How can a small binder grip a helical surface where oily side chains, which tend to avoid water, lie beside polar ones that are costly to bury without a partner? That is the problem posed by this site on a bacterial MobC family plasmid mobilization relaxosome protein.

Target sequence: MANRERDIQVKLRVTQQELDCIHIKMAQLGTSNREAYLRKMAIDGYVLRLDIPQLKEMIHLLRKAGNNINQIAKQVNTTQQLHSQDYHYIQQSLDAIWDKANEILQSLAALK

Starting minibinder, 75 residues: MSLIIFLRGLKAARELAKNKGYMSPEQKKEAIVLIAKMFSGDLSDEEAEKVIDKMVEIIKKVKKKQEEKEKKKKQ

The predicted pose of the binder on its target:
């Protein structure tokens, strides 16, 4: 008998609206294989939300950066000058968050 | 906000921050406000998409200006 790599079935129920959303997202990626799409999203997306200390650290960095960027934005909205150090801080903060996000994505790719 | 929308927003925000040298003072101020909305608010996917669209619009204008400047340097 042939060896099946995937020999366990999983069933789920969706509304028509949910199914339509799934198909729209699949079309954006250029895929017609719904089973593979759902499997990848559940594995990669779910791990990002639940299990990774790196995700918690990214959220912490985002909170810190978000508060400070919001204060800079309030200064700018009251027609205050925009200092070069404020741009530098924003750039550094976004780069730190991006680097952490890439670490998370690389870790998930390795789990396959 | 979904992870995919969040990553798109982060990418757009990083592009804005990288290209500050080609932005007018008004574009810099608008960019900071958009970045703040993206990361300090609790946005729905639809709200986040609108913010991303505005950031991409600025990036397009800035990249057009950058391309024009690069061509003049080569002449």
């Amino acid at each position: 008998m042939a060896n099946r790599e995937r020999d366990i079935q999983v069933k789920l129920r969706v509304t028509q609206q949910e199914l339509d959303c799934i198909h729209i997202k699949m079309a954006q990626l250029g895929t017609s294989n719904r089973e593979a799409y759902l499997r990848k999203m559940a594995i990669d997306g779910y791990v990002l939300r639940l299990d990774i200390p790196q995700l918690k650290e990214m959220i912490h960095l985002l909170r810190k950066a978000g508060n400070n960027i919001n204060q800079i934005a309030k200064q700018v909205n009251t027609t205050q000058q925009l200092h070069s150090q404020d741009y530098h801080y924003i750039q550094q903060s976004l780069d730190a968050i991006w680097d952490k996000a890439n670490e998370i994505l690389q870790s998930l790719a390795a789990l396959k | 906000m979904s992870l995919i929308i969040f990553l798109r927003g982060l990418k757009a925000a990083r592009e804005l921050a990288k290209n500050k040298g080609y932005m007018s003072p008004e574009q810099k101020k608008e960019a900071i406000v958009l970045i703040a909305k993206m990361f300090s608010g609790d946005l729905s996917d639809e709200e986040a998409e609108k913010v991303i669209d505005k950031m991409v619009e600025i990036i397009k204008k800035v990249k057009k200006k950058q391309e024009e400047k690069e061509k003049k340097k080569k002449q």

All structures and outcomes here are computed, with no assay behind any verdict. Each round makes substitutions in the running best binder and is compared with it.

## Round 1: K20F

What follows when K20F puts an aromatic ring in place of a charge on binder helix 1?

Prediction: The design ranks better. The starting binder has no reliably modelled placement, whereas F20 now rests against target L82, Y87 and I90. This hydrophobic patch probably suits a ring better than a charged lysine. K20F is kept.

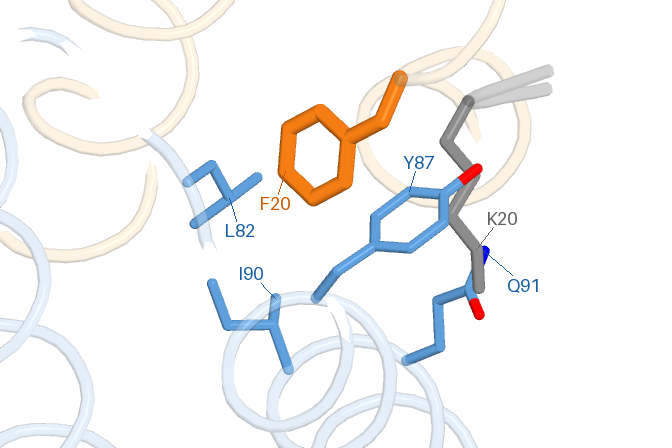
K20F beside target L82, Y87, I90 and Q91, with the old side chain gray, the new one orange and target residues blue. The close-ups each come from a single predicted structure, whose polar contacts are dashed; some don't hold up in repeat predictions, and the text doesn't count them.

## Round 2: V33N

How does V33N, which places an amide on helix 2, fare?

Prediction: It is computed to be favorable and is carried forward. Valine only grazes target A73, but asparagine hydrogen-bonds to target N77, a pairing of amides that may explain the gain. Binder K28 also meets target L82.

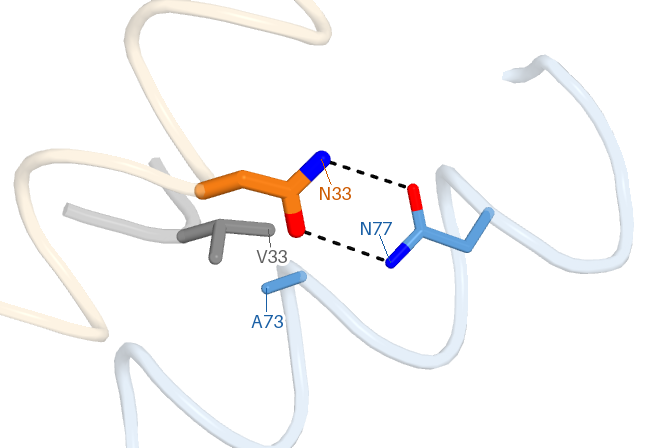
V33N with target A73 and N77.

## Round 3: N33F

What if N33F puts a ring at that same position?

Prediction: The variant ranks lower, so N33 stays. The hydrogen bond to target N77 disappears, and phenylalanine finds no lasting partner. Binder A36 gains target N70, while binder K28 loses target L82. This spot appears to reward polar pairing over hydrophobic bulk.

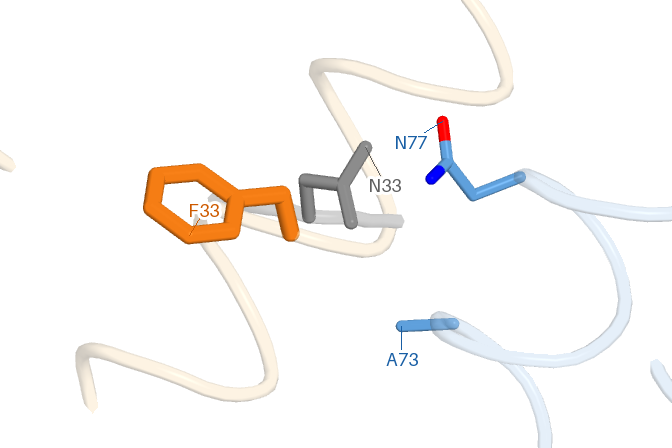
N33F with target A73 and N77.

## Round 4: A17R

How does the long, charged side chain of A17R affect helix 1's fit?

Prediction: This is a poorer predicted binder and is dropped. Alanine lies against target Q91, with a backbone hydrogen bond between them. Arginine touches target Y87 and Q91, hydrogen-bonding to Q91 and the Y87 backbone. However, binder F20 loses target I90 and binder K28 loses target L82, suggesting that the extra bulk displaces useful packing.

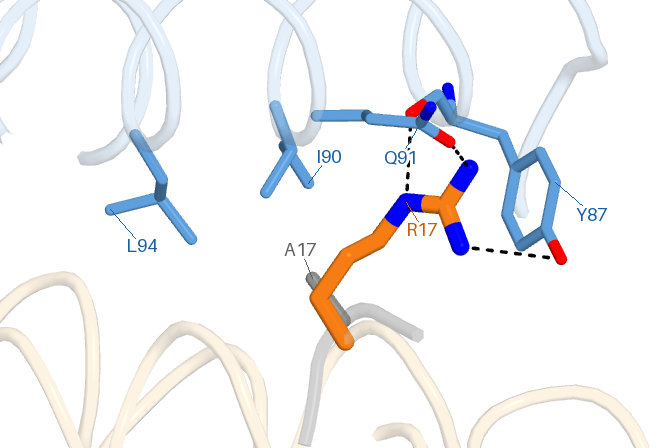
A17R among target Y87, I90, Q91 and L94.

## Round 5: L10Y/A36F

What does L10Y/A36F do by adding rings to helices 1 and 2?

Prediction: The pair ranks far worse and is discarded. Beforehand, binder L10 nestles against target L94, I97 and W98, and binder A36 against target I69. Afterward, the binder cannot be placed with confidence. Crowding is plausible, but neither substitution can be blamed individually.

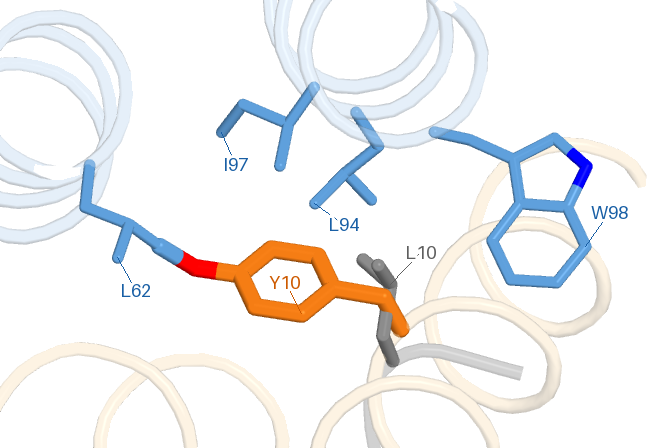
L10Y with target L62, L94, I97 and W98.

## Round 6: I35A

What comes of trimming a helix 2 side chain with I35A?

Prediction: The design is predicted to bind far more weakly, so I35 remains. Isoleucine presses against target I69, which alanine scarcely reaches. Binder F20 and K28 also lose target I90 and L82, respectively, so isoleucine's bulk may help seat the wider interface.

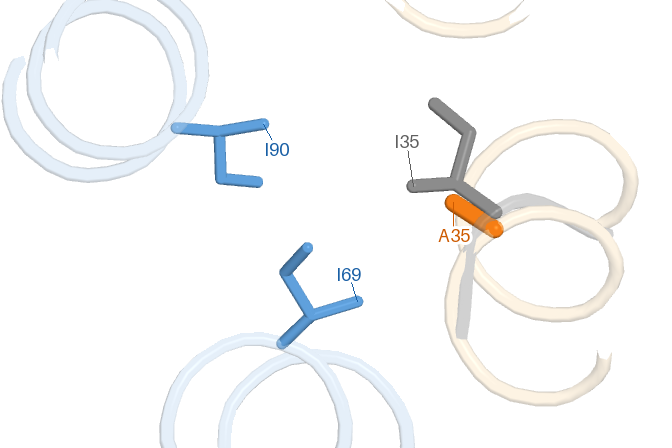
I35A near target I69 and I90.

## Round 7: K28A

Does removing a helix 2 lysine through K28A matter?

Prediction: The ranking is essentially unchanged, and K28 is retained. Lysine leans on target L82, while alanine only brushes target L82 and Y87. Binder I32 gains target I90, which may compensate.

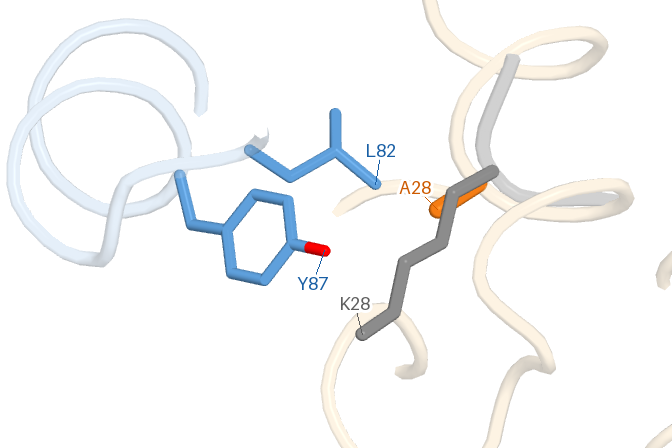
K28A beside target L82 and Y87.

## Round 8: P25K/I32V

How does helix 2 respond to P25K/I32V, which replaces a proline and shortens a branched side chain?

Prediction: The pair ranks higher and becomes the running best. Proline has no consistent target contact, and lysine just skims target Q80. Valine keeps isoleucine's contacts with target I72, A73 and L82 and adds I90. A closer fit or altered helix geometry could contribute, but the two substitutions are not tested separately.

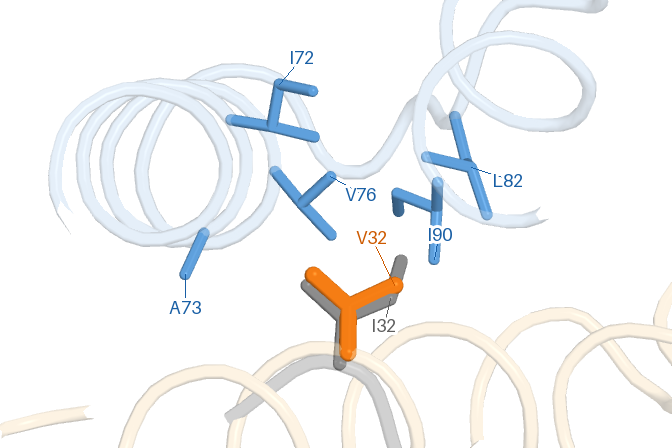
I32V among target I72, A73, V76, L82 and I90.

## Round 9: F20K/K28H

What happens when F20K/K28H restores lysine on helix 1 and puts histidine on helix 2?

Prediction: The combination is computed to be strongly unfavorable and is set aside. Binder position 20 keeps target Y87 but loses L82 and I90. Binder H28 touches target L82 and Y87 without lysine's hydrogen bond to Y87, and the backbone hydrogen bond between binder A17 and target Q91 vanishes. A cost from losing F20 would agree with round 1, though K28H may share responsibility.

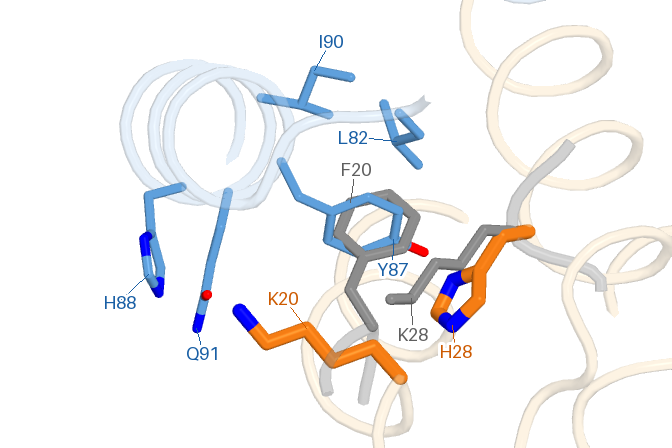
F20K/K28H with target L82, Y87, H88, I90 and Q91.

## Round 10: G21E

What does G21E do by adding an acidic side chain to helix 1?

Prediction: It ranks about the same, leaving G21 in place. Glutamate lies against target Y87, which glycine hardly touches, but the added contact brings no evident benefit.

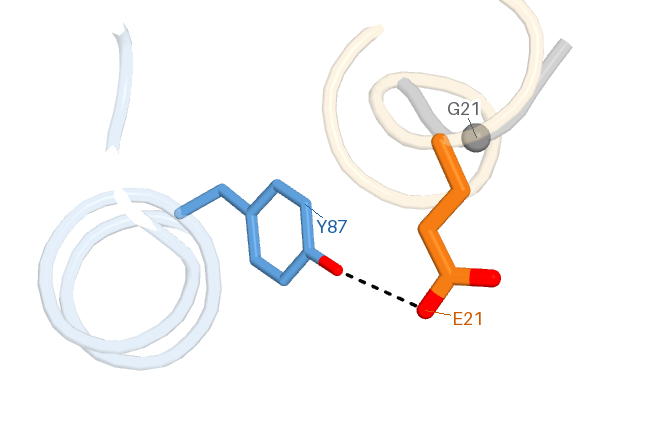
G21E beside target Y87.

## Round 11: K69R

Does K69R, an exchange of positive residues on helix 3, shift the ranking?

Prediction: The substitution is computed to be roughly neutral and is not adopted. Neither side chain maintains contact with the target, which probably explains the indifference.

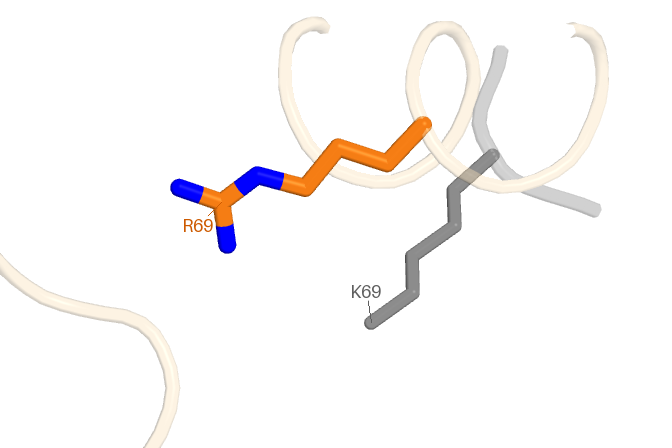
K69R, with no target residue near enough to be drawn.

## Round 12: A13L

What is the effect of more hydrocarbon on helix 1, through A13L?

Prediction: The design ranks worse, and A13 stays. Both side chains touch target L94. Binder F39 gains target G66, but binder V32 and A36 lose target I90 and I69, respectively. Leucine may nudge the neighboring helix out of position.

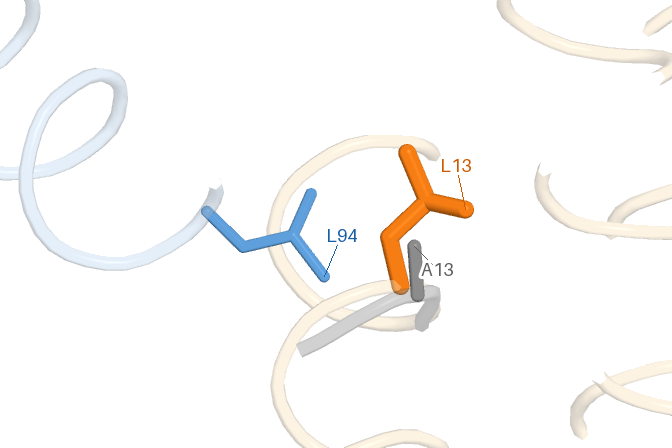
A13L next to target L94.

## Round 13: L10A

How does shortening a helix 1 side chain with L10A turn out?

Prediction: The result is a much poorer predicted binder and is not kept. Leucine fits against target I97 and W98, whereas alanine only grazes W98. Binder R14 gains target D95, apparently too little to offset the lost hydrophobic packing.

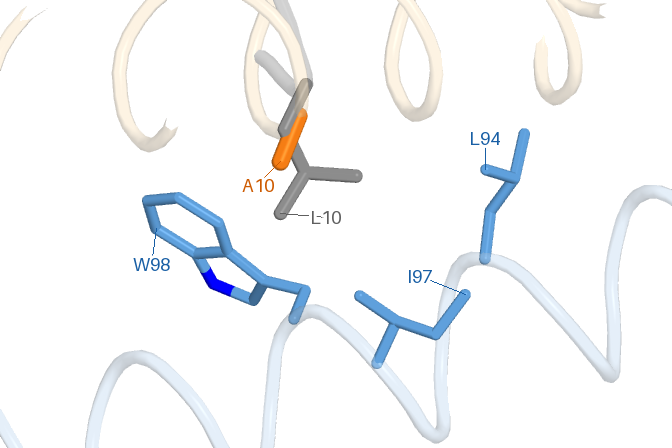
L10A with target L94, I97 and W98.

## Round 14: A17F

What if A17F gives helix 1 a large, uncharged side chain?

Prediction: It ranks far lower, so A17 remains. The ring reaches target Y87, I90, Q91 and L94, but the backbone hydrogen bond to Q91 goes. Binder F20 also loses target I90, and binder V32 loses target L82. As with arginine, new contacts seem to come at the neighbors' expense.

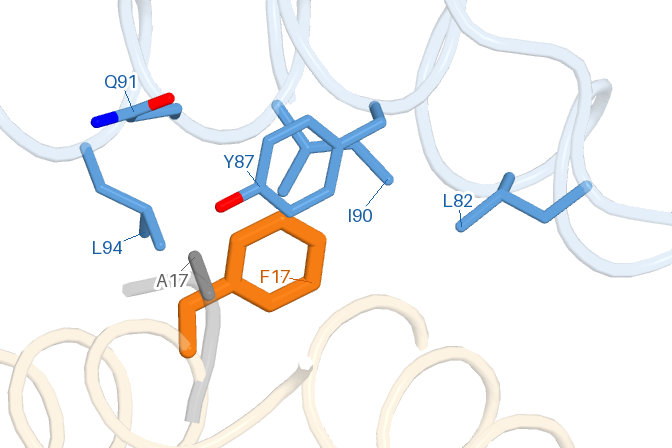
A17F among target L82, Y87, I90, Q91 and L94.

## Round 15: F39L

How does F39L, trading a ring for a branched chain on helix 2, compare?

Prediction: This design is predicted to bind more tightly and becomes the running best. Leucine preserves phenylalanine's contact with target L94 and adds target A65 and G66. Its smaller shape may settle more readily against these tiny residues.

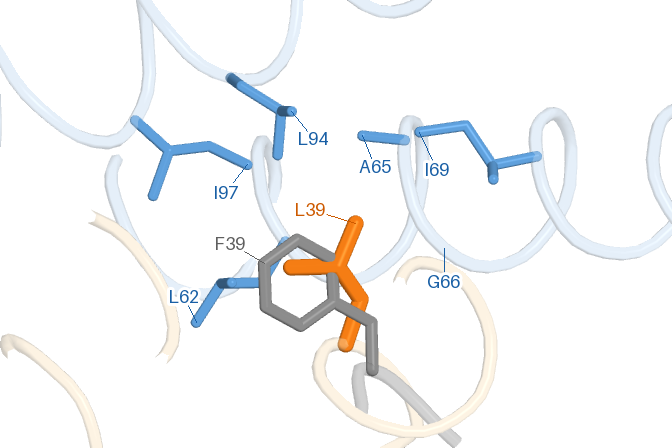
F39L with target L62, A65, G66, I69, L94 and I97.

## Round 16: L10W

What follows from L10W, which puts the largest aromatic side chain on helix 1?

Prediction: The variant ranks far worse, and L10 is retained. Tryptophan keeps leucine's contacts with target I97 and W98 and hydrogen-bonds to the backbone of target L94. Yet binder K11, I35 and L39 lose target W98, L94 and A65, respectively, suggesting that it is too bulky.

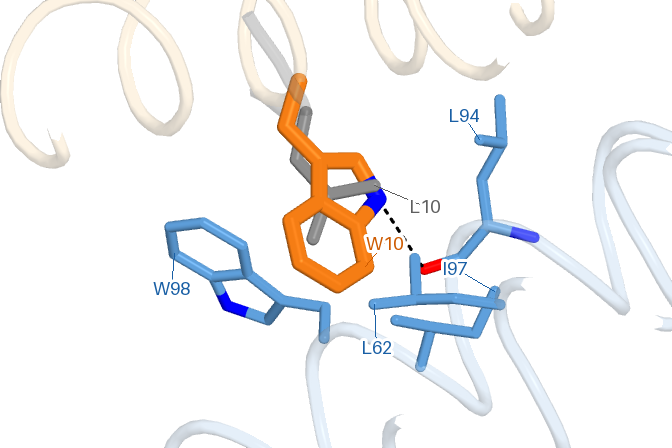
L10W with target L62, L94, I97 and W98.

## Round 17: G21E

Does G21E on helix 1 behave differently now that the binder carries L39?

Prediction: Again the ranking hardly moves, and glycine stays. This time both residues merely brush target Y87, consistent with a peripheral position.

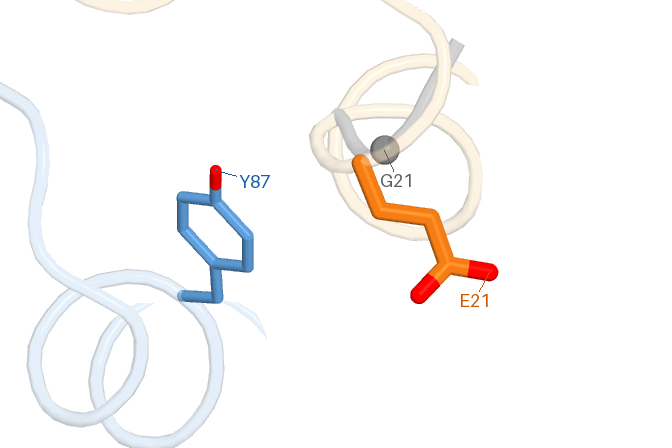
G21E near target Y87.

## What this target favors

The overall best design carries K20F/P25K/I32V/V33N/F39L. It ranks far better than the start and has a confidently predicted interface.

Final sequence: MSLIIFLRGLKAARELAKNFGYMSKEQKKEAVNLIAKMLSGDLSDEEAEKVIDKMVEIIKKVKKKQEEKEKKKKQ

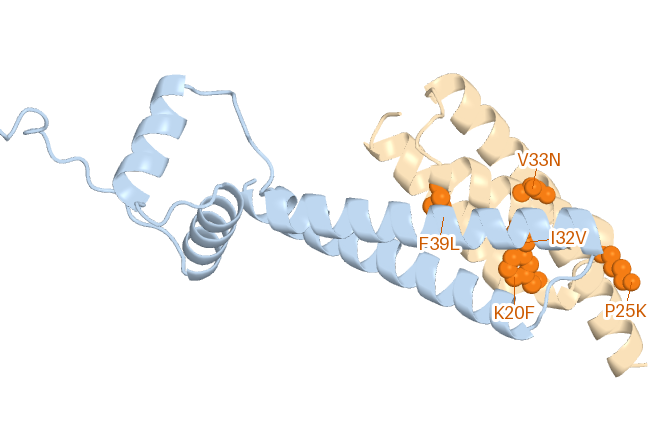
The final complex, with the target pale blue, the binder pale orange and side chains that differ from the start as orange spheres.

The predictions favor a closely fitted hydrophobic face on binder helices 1 and 2. Aromatic F20 covers target L82, Y87 and I90. Medium-sized aliphatic side chains suit the rest: L10 against target I97 and W98, I35 against target I69 and L94, and L39 against target A65, G66 and L94. Binder V32 joins this face, though its own contribution is not isolated.

Polar target residues are met by polar partners. Asparagine, paired with target N77, ranks best of the residues tried at binder position 33. Binder R14 forms a modelled salt bridge with target D95, but its importance is untested.

The predictions disfavor enlarging binder A13 or A17, cutting L10 or I35 to alanine, and placing tryptophan at 10 or phenylalanine at 33. They favor side chains sized to leave their neighbors' packing intact.